# A minibinder for a Psychrobacter tetratricopeptide repeat protein

The target is a tetratricopeptide repeat protein from Psychrobacter.

Target sequence: MTLLITSLIRKTTLFLAAATLSVSAMASDFNQVQREANQGNAIAQAMFGVMYDLSKGVPQDYTKAAVWYEKAANQGLAKSQYNLGVMYANGEGVRQNTATAKEWFGKACDNGNQGGCDTYRKLNQR

Starting binder: SKIKKQIKLIAEAMKKNIDNPLIFEMALEFLRDLADFPKKYKDKDDKKLIKKVKKIAKELEDPKISKEEKEKALDEILKEVD

Predicted structure:
Amino acid sequence: MTLLITSLIRKTTLFLAAATLSVSAMASDFNQVQREANQGNAIAQAMFGVMYDLSKGVPQDYTKAAVWYEKAANQGLAKSQYNLGVMYANGEGVRQNTATAKEWFGKACDNGNQGGCDTYRKLNQR
Amino acid sequence: SKIKKQIKLIAEAMKKNIDNPLIFEMALEFLRDLADFPKKYKDKDDKKLIKKVKKIAKELEDPKISKEEKEKALDEILKEVD
């Protein structure tokens, strides 16, 4: 009886230790992404935008998503220009503003994002 | 060309961070987004560039691709946009 209870406790502890090691490995990669984003890497900035927008590895936070998308979008990254346009169109993390959204969709289109082209055209239809 | 600047931005980020799978895979996704609709490009030189980028991006998707092969592929892209 006593040996069985002790065995169950050890198995549970080993499971938690393995989960902790897995989290630490992911944290190291995130720390590098954070350093790259702070150094102006537009892809790393867009990654944080997506993470906060879609709740990937962090709780959803549209305000933080919009901040990170704007950093990447201001560097000309078309995907982030499109995503920031969507945020303005829907009022996600920013005050809703269709004119600002249209400007970002136009920039995304000019930089090769097809979603930006399609949405810009729809917003211009009479 | 605006598309050349976009490809350069992405490829430089991929090359600088070739050993970081999170950044590399995200950048590869952005490169595919540019190259998935080659017919949308009206400029003949841009069409040729996008078709080449699409081919190289497909090579970069191979999970068995070596670091040296990644570097060579990215250098080929950067040569086209410099």
């Amino acid at each position: 009886m006593t040996l069985l209870i002790t065995s169950l406790i050890r198995k549970t502890t080993l499971f938690l230790a393995a989960a902790t090691l897995s989290v630490s490995a992911m944290a190291s990669d995130f720390n590098q992404v954070q350093r790259e984003a702070n150094q102006g890497n537009a892809i790393a900035q867009a990654m944080f935008g997506v993470m906060y927008d879609l709740s990937k590895g962090v709780p959803q936070d549209y305000t933080k998503a919009a901040v990170w998308y704007e950093k990447a979008a201001n560097q000309g990254l078309a995907k982030s220009q499109y995503n920031l346009g969507v945020m303005y169109a829907n009022g996600e993390g920013v005050r809703q503003n269709t004119a600002t959204a249209k400007e970002w969709f136009g920039k995304a289109c000019d930089n090769g994002n097809q979603g930006g082209c399609d949405t810009y055209r729809k917003l211009n239809q009479r | 060309s605006k598309i050349k600047k976009q490809i350069k931005l992405i490829a430089e980020a991929m090359k600088k961070n070739i050993d970081n799978p999170l950044i590399f895979e995200m950048a590869l996704e952005f490169l595919r987004d540019l190259a998935d609709f080659p017919k949308k490009y009206k400029d003949k030189d841009d069409k040729k560039l996008i078709k080449k980028v699409k081919k190289i991006a497909k090579e970069l998707e191979d999970p068995k691709i070596s670091k040296e092969e990644k570097e060579k592929a990215l250098d080929e892209i950067l040569k086209e946009v410099d």

Every structure and binding outcome here is computed, not measured in an experiment.

## The first turns of helices 1 and 2

What happens with arginine in place of the binder's Ile3, a helix 1 residue that only grazes target Asn111?

Prediction: The variant ranks lower than the starting design, which remains the current lead. Arg3 merely brushes target Gly112, and the binder shifts: its Phe37 meets target Asn113 and Gln114, while its Leu9 leaves target Ala42. The new charge finds no partner, so it may disturb the fit for no return.

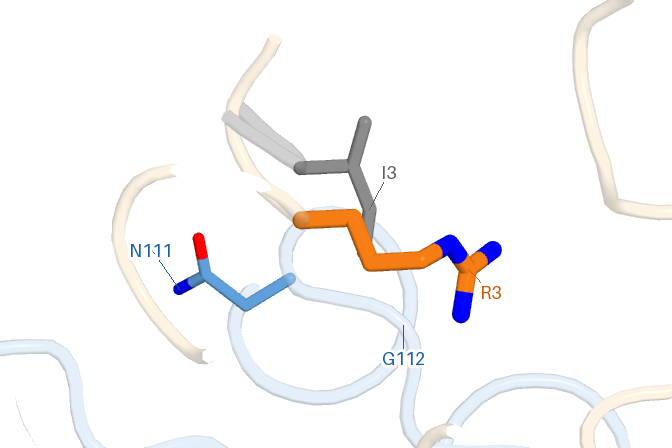
Arginine in place of Ile3 near target Asn111 and Gly112, with the old side chain gray, the new one orange and target residues blue. Here and below, any dashes link polar atoms that lie close in one sampled model; the text follows the consensus of the predictions, so the two can differ.

On helix 2, the binder's Leu22 rests against target Asp29, Phe30, Val33 and Met47. What does methionine in its place do?

Prediction: The ranking hardly moves, and leucine stays. Methionine keeps all those contacts except Phe30, so one hydrophobic side chain seems to stand in for the other.

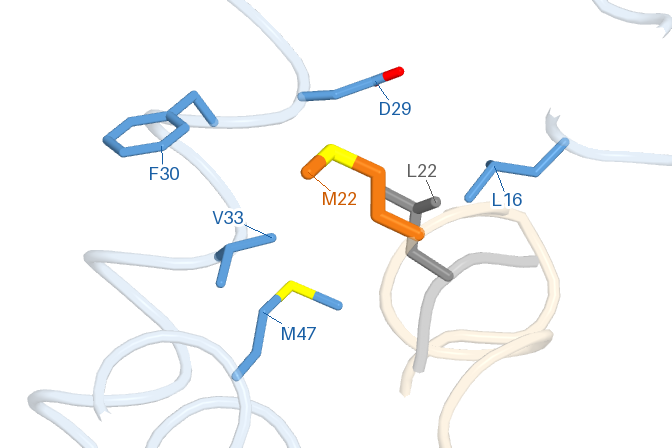
Methionine in place of Leu22, with target Asp29, Phe30, Val33 and Met47.

Next door, Pro21 just brushes target Asp29. How does glutamate in place of this proline fare?

Prediction: It comes out about level and is not kept. Glu21 also skims Asp29, and binder Leu22 loses touch with target Phe30. Position 21 is probably too peripheral for the charge to matter.

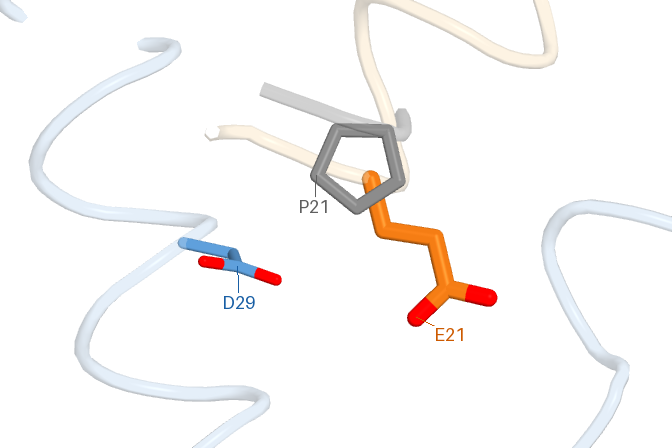
Glutamate in place of Pro21, beside target Asp29.

## Helix 1 opposite target Ile43

The binder's Ala13 sets its methyl group against target Ile43. What follows from tyrosine in place of Ala13?

Prediction: This variant is predicted to bind far more tightly and becomes the current lead. Tyr13 hydrogen-bonds to target Glu36 and lies against Glu36, Asn41, Ile43, Ala44 and Met47. Its ring probably covers a largely nonpolar patch beyond alanine's reach, while its hydroxyl suits the polar rim.

The binder also resettles. Its Leu9 and Ile10 reach target Ile43, its Gln6 trades a hydrogen bond to the backbone of target Gly76 for one to that of Asn111, and its Lys2 gives up a salt bridge with target Asp110.

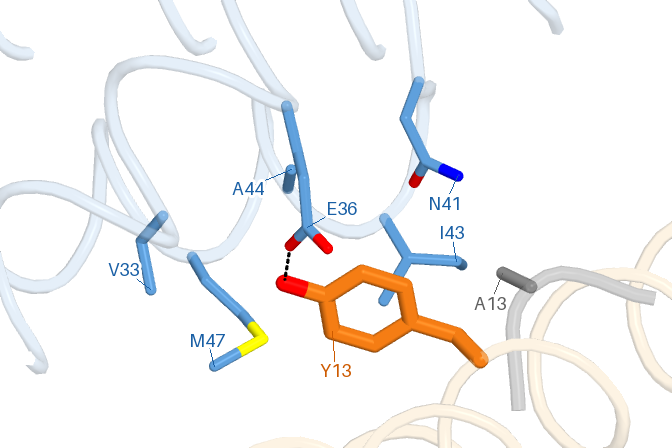
Tyrosine in place of Ala13, among target Glu36, Asn41, Ile43, Ala44 and Met47.

## Helix 2 and the loop beyond it

The binder's Asp33, on helix 2, leans on target Lys79 and forms a salt bridge with it. What about valine in place of Asp33?

Prediction: The modelled interface deteriorates sharply, and aspartate stays. Val33 makes only glancing contact with target Gly112 and Asn113. Other contacts go too: binder Ile23 with target Gln32, binder Phe30 with target Met47, and the hydrogen bond from binder Tyr41 to the backbone of target Gly112. Losing the charge pair is the likely cause.

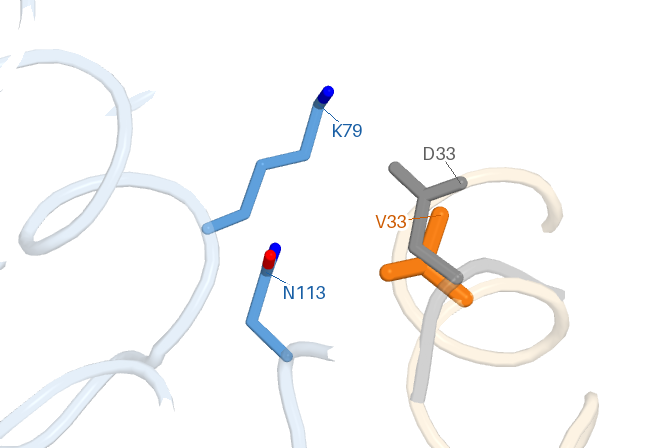
Valine in place of Asp33, with target Lys79 and Asn113.

How does the longer, more flexible methionine do in place of Asp33, the partner of target Lys79?

Prediction: It ranks far lower than the current lead. The binder cannot be placed reliably, so there are no new contacts to interpret. Both replacements are uncharged, which suggests that hydrophobic bulk cannot make up for the salt bridge.

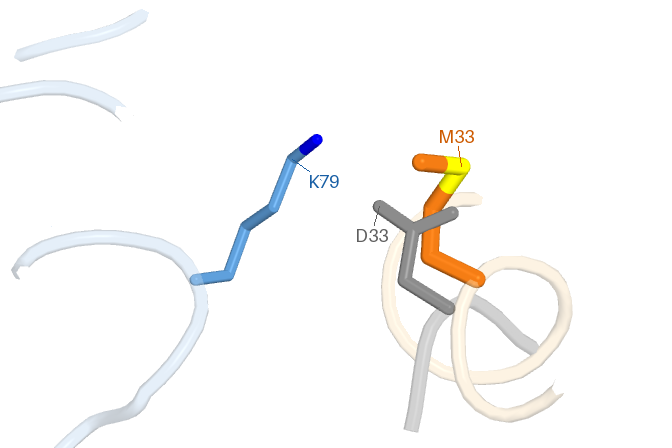
Methionine in place of Asp33, with target Lys79.

In the loop after helix 2, the binder's Lys40 lies against target Gln114. What comes of serine in place of Lys40?

Prediction: Expected binding is about the same, and lysine is retained. Ser40 hydrogen-bonds to Gln114, apparently exchanging one modest contact for another.

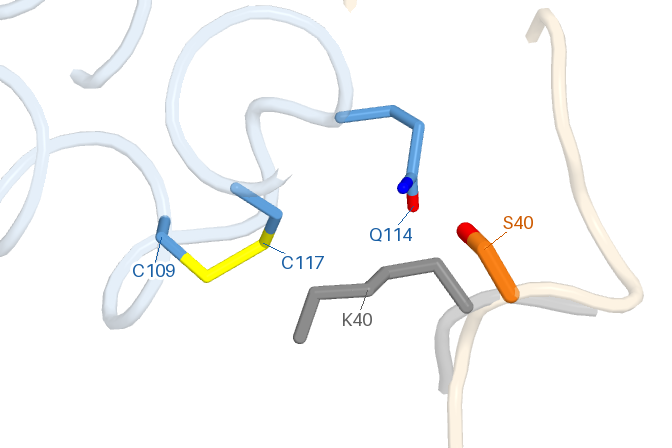
Serine in place of Lys40, near target Cys109, Gln114 and Cys117.

In the current lead, which carries Tyr13, the binder's Leu22 rests only on target Asp29. What does arginine in place of Leu22 do?

Prediction: The variant comes out ahead and becomes the current lead, with both Tyr13 and Arg22. The arginine forms a salt bridge with Asp29. A positive charge plausibly suits this acidic neighbor better than a hydrocarbon does.

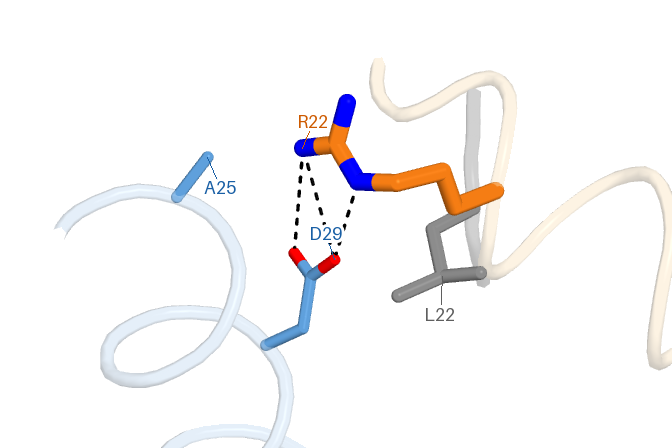
Arginine in place of Leu22, with target Ala25 and Asp29.

## Helix 1 opposite target Glu36

The binder's Lys16 makes a salt bridge with target Glu36. What if glutamate stands in place of Lys16?

Prediction: The change is expected to hurt and is dropped. Glu16 puts a negative charge close to Glu36. Turning attraction into repulsion probably outweighs a new hydrogen bond between binder Asp33 and target Asn113.

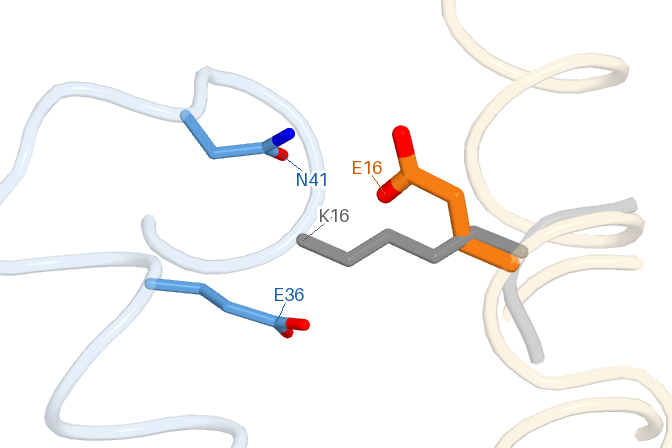
Glutamate in place of Lys16, near target Glu36 and Asn41.

The binder's Tyr13 hydrogen-bonds to that same Glu36 and also covers target Asn41, Ile43, Ala44 and Met47. How does arginine in place of Tyr13 compare?

Prediction: It falls far behind the current lead. No trustworthy arrangement of the complex emerges, so contacts cannot explain the result. Arginine could in principle pair with Glu36, but a flexible, charged chain may be a poor cover for Ile43, Ala44 and Met47.

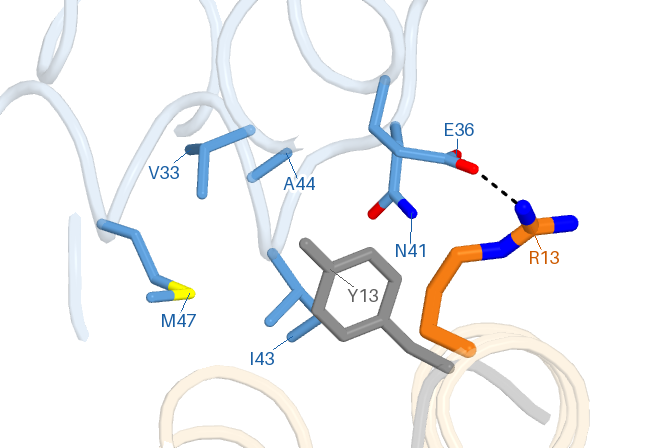
Arginine in place of Tyr13, with target Glu36, Asn41, Ile43, Ala44 and Met47.

With Arg22 now present, what does alanine do in place of Tyr13, whose ring spans the target patch from Glu36 to Met47?

Prediction: The variant is predicted to bind much more weakly, so tyrosine stays. Ala13 touches only target Ile43, and the binder slides back toward its starting contacts. Its Lys2 regains target Asp110, its Gln6 switches from target Asn111 to Gly76, and its Leu9 and Ile10 leave Ile43, with Leu9 returning to target Ala42. This reversal suggests that tyrosine both fills its own site and determines how helix 1 sits.

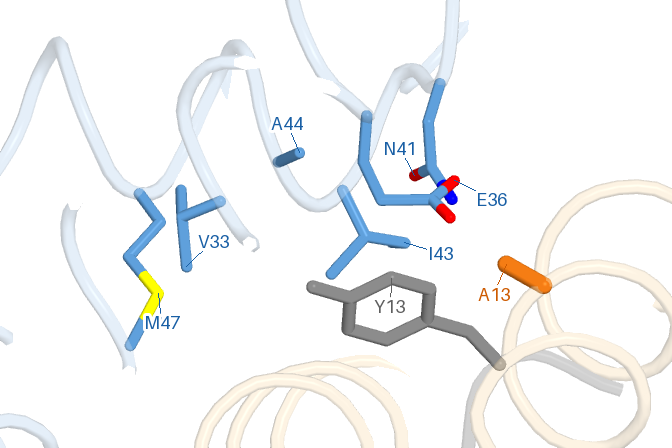
Alanine in place of Tyr13, with target Glu36, Asn41, Ile43, Ala44 and Met47.

## Helix 4

The binder's Glu71 has no lasting contact with the target. Does lysine in place of Glu71 register?

Prediction: The rank is essentially unchanged, and glutamate remains. Lys71 finds no steady partner either, so the reversed charge presumably lies too far from the target to count.

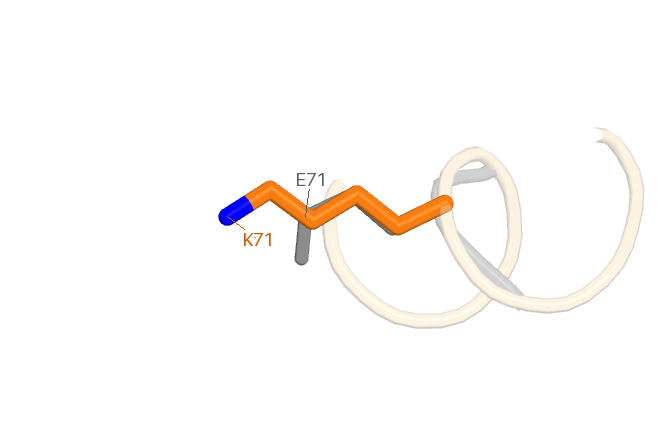
Lysine in place of Glu71, with no target residue near enough to draw.

## Around target Asp29 and Gly112

The binder's Arg22 pairs its charge with target Asp29. What is the effect of glycine in place of Arg22?

Prediction: This variant ranks lower, and arginine is kept. Gly22 scarcely reaches target Leu21 and Asp29. Further along, binder Asp33 gains a hydrogen bond to target Asn113 but no longer nestles against target Lys79. The missing salt bridge at position 22 is the likely cost, and glycine may also loosen the helix.

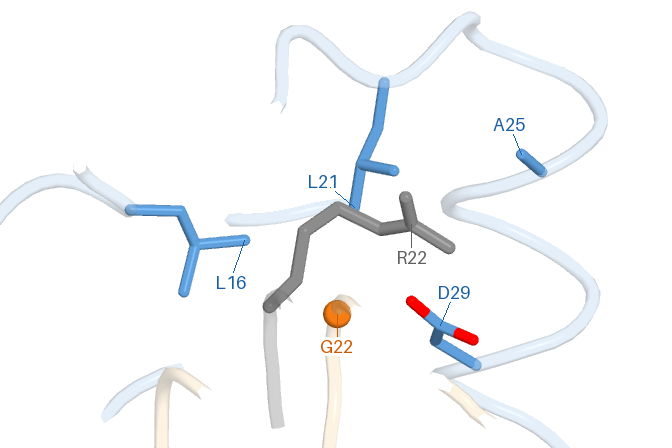
Glycine in place of Arg22, with target Leu16, Leu21, Ala25 and Asp29.

In the current lead, the binder's Lys40 hydrogen-bonds to the backbone of target Gly112. Where does threonine in place of Lys40 land?

Prediction: It roughly ties with the current lead and is not adopted. Thr40 holds no persistent target contact, and binder Tyr41 stops resting against Gly112. Taken with the serine variant, this suggests that position 40 contributes little.

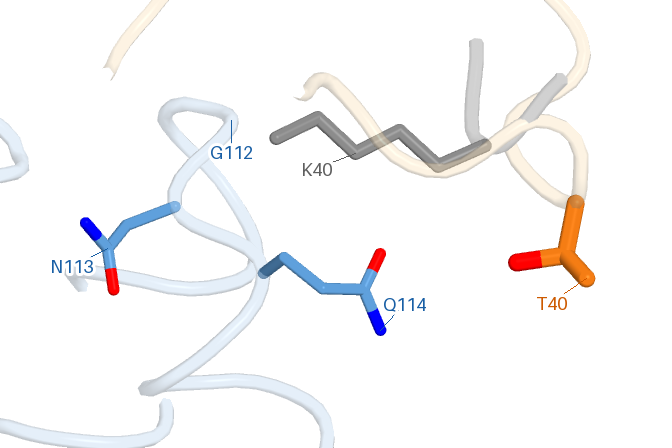
Threonine in place of Lys40, near target Gly112, Asn113 and Gln114.

## Around target Leu77 and Val33

On helix 1, the binder's Gln6 touches target Leu77 and hydrogen-bonds to the backbones of Ala78 and Asn111. What happens with aspartate in place of Gln6?

Prediction: The modelled interface deteriorates, so glutamine stays. Asp6 keeps Leu77 and Ala78 but loses Asn111, perhaps because it is shorter and its side chain cannot donate a hydrogen bond. Binder Lys40 loses its bond to target Gly112, and binder Tyr41 its packing there. New contacts evidently do not compensate: binder Lys2 with target Asn111, binder Phe30 with target Val50, and a salt bridge from binder Glu29 to target Lys56.

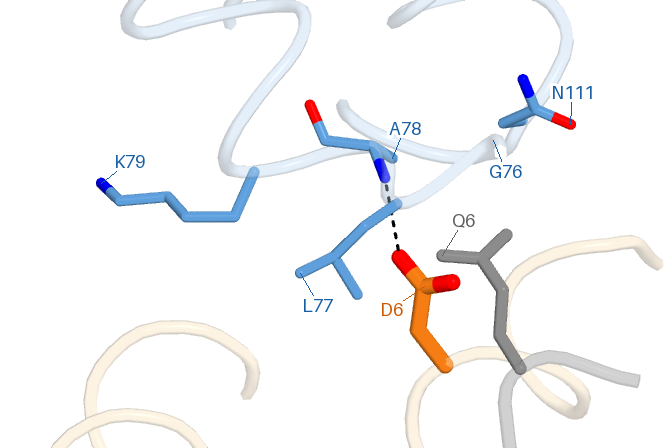
Aspartate in place of Gln6, with target Gly76, Leu77, Ala78, Lys79 and Asn111.

On helix 2, the binder's Ile23 sits among target Asp29, Gln32, Val33 and Met47. How does threonine, similarly branched but smaller and polar, fare in place of Ile23?

Prediction: It comes out far behind, and isoleucine remains. Thr23 retains only Met47. The site probably needs isoleucine's full nonpolar bulk, which a hydroxyl cannot supply.

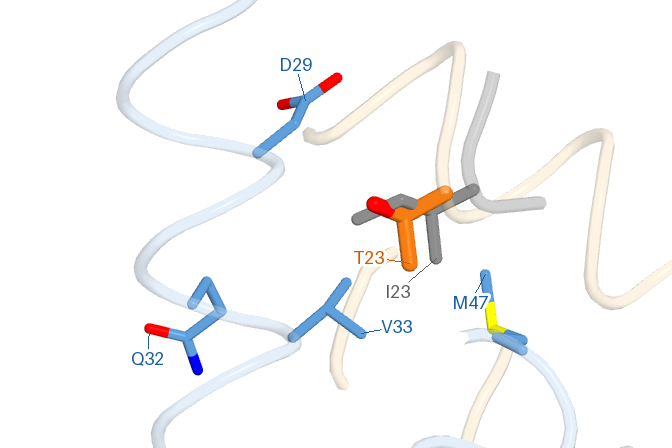
Threonine in place of Ile23, among target Asp29, Gln32, Val33 and Met47.

## The interface as a whole

The best design carries tyrosine in place of Ala13 and arginine in place of Leu22. It ranks far higher than the start, and its interface is predicted with confidence.

Final binder: SKIKKQIKLIAEYMKKNIDNPRIFEMALEFLRDLADFPKKYKDKDDKKLIKKVKKIAKELEDPKISKEEKEKALDEILKEVD

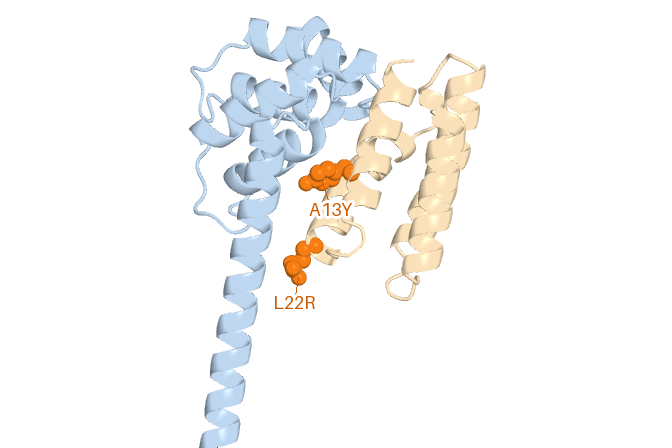
The final complex, with the target pale blue, the binder pale orange and side chains that differ from the start as orange spheres.

What, then, does this target want from a binder? On helix 1, the predictions strongly favor tyrosine at position 13, covering target Ile43, Ala44 and Met47 while bonding to Glu36. They also favor a positive residue at 16 for that same glutamate, and glutamine at 6 to link the backbones of target Ala78 and Asn111.

On helix 2, they favor a bulky hydrophobic residue at 23, flanked by complementary charges: arginine at 22 for target Asp29 and aspartate at 33 for target Lys79. Binder Met26 and Phe30 add packing around target Met47, though no variant tests them. Positions 21, 40 and 71 tolerate the changes tried without gaining from them.

The predictions argue most strongly against alanine or arginine at 13, a smaller polar residue at 23 and hydrophobic residues at 33. They also disfavor arginine at 3, glycine at 22 and acidic side chains at 6 or 16.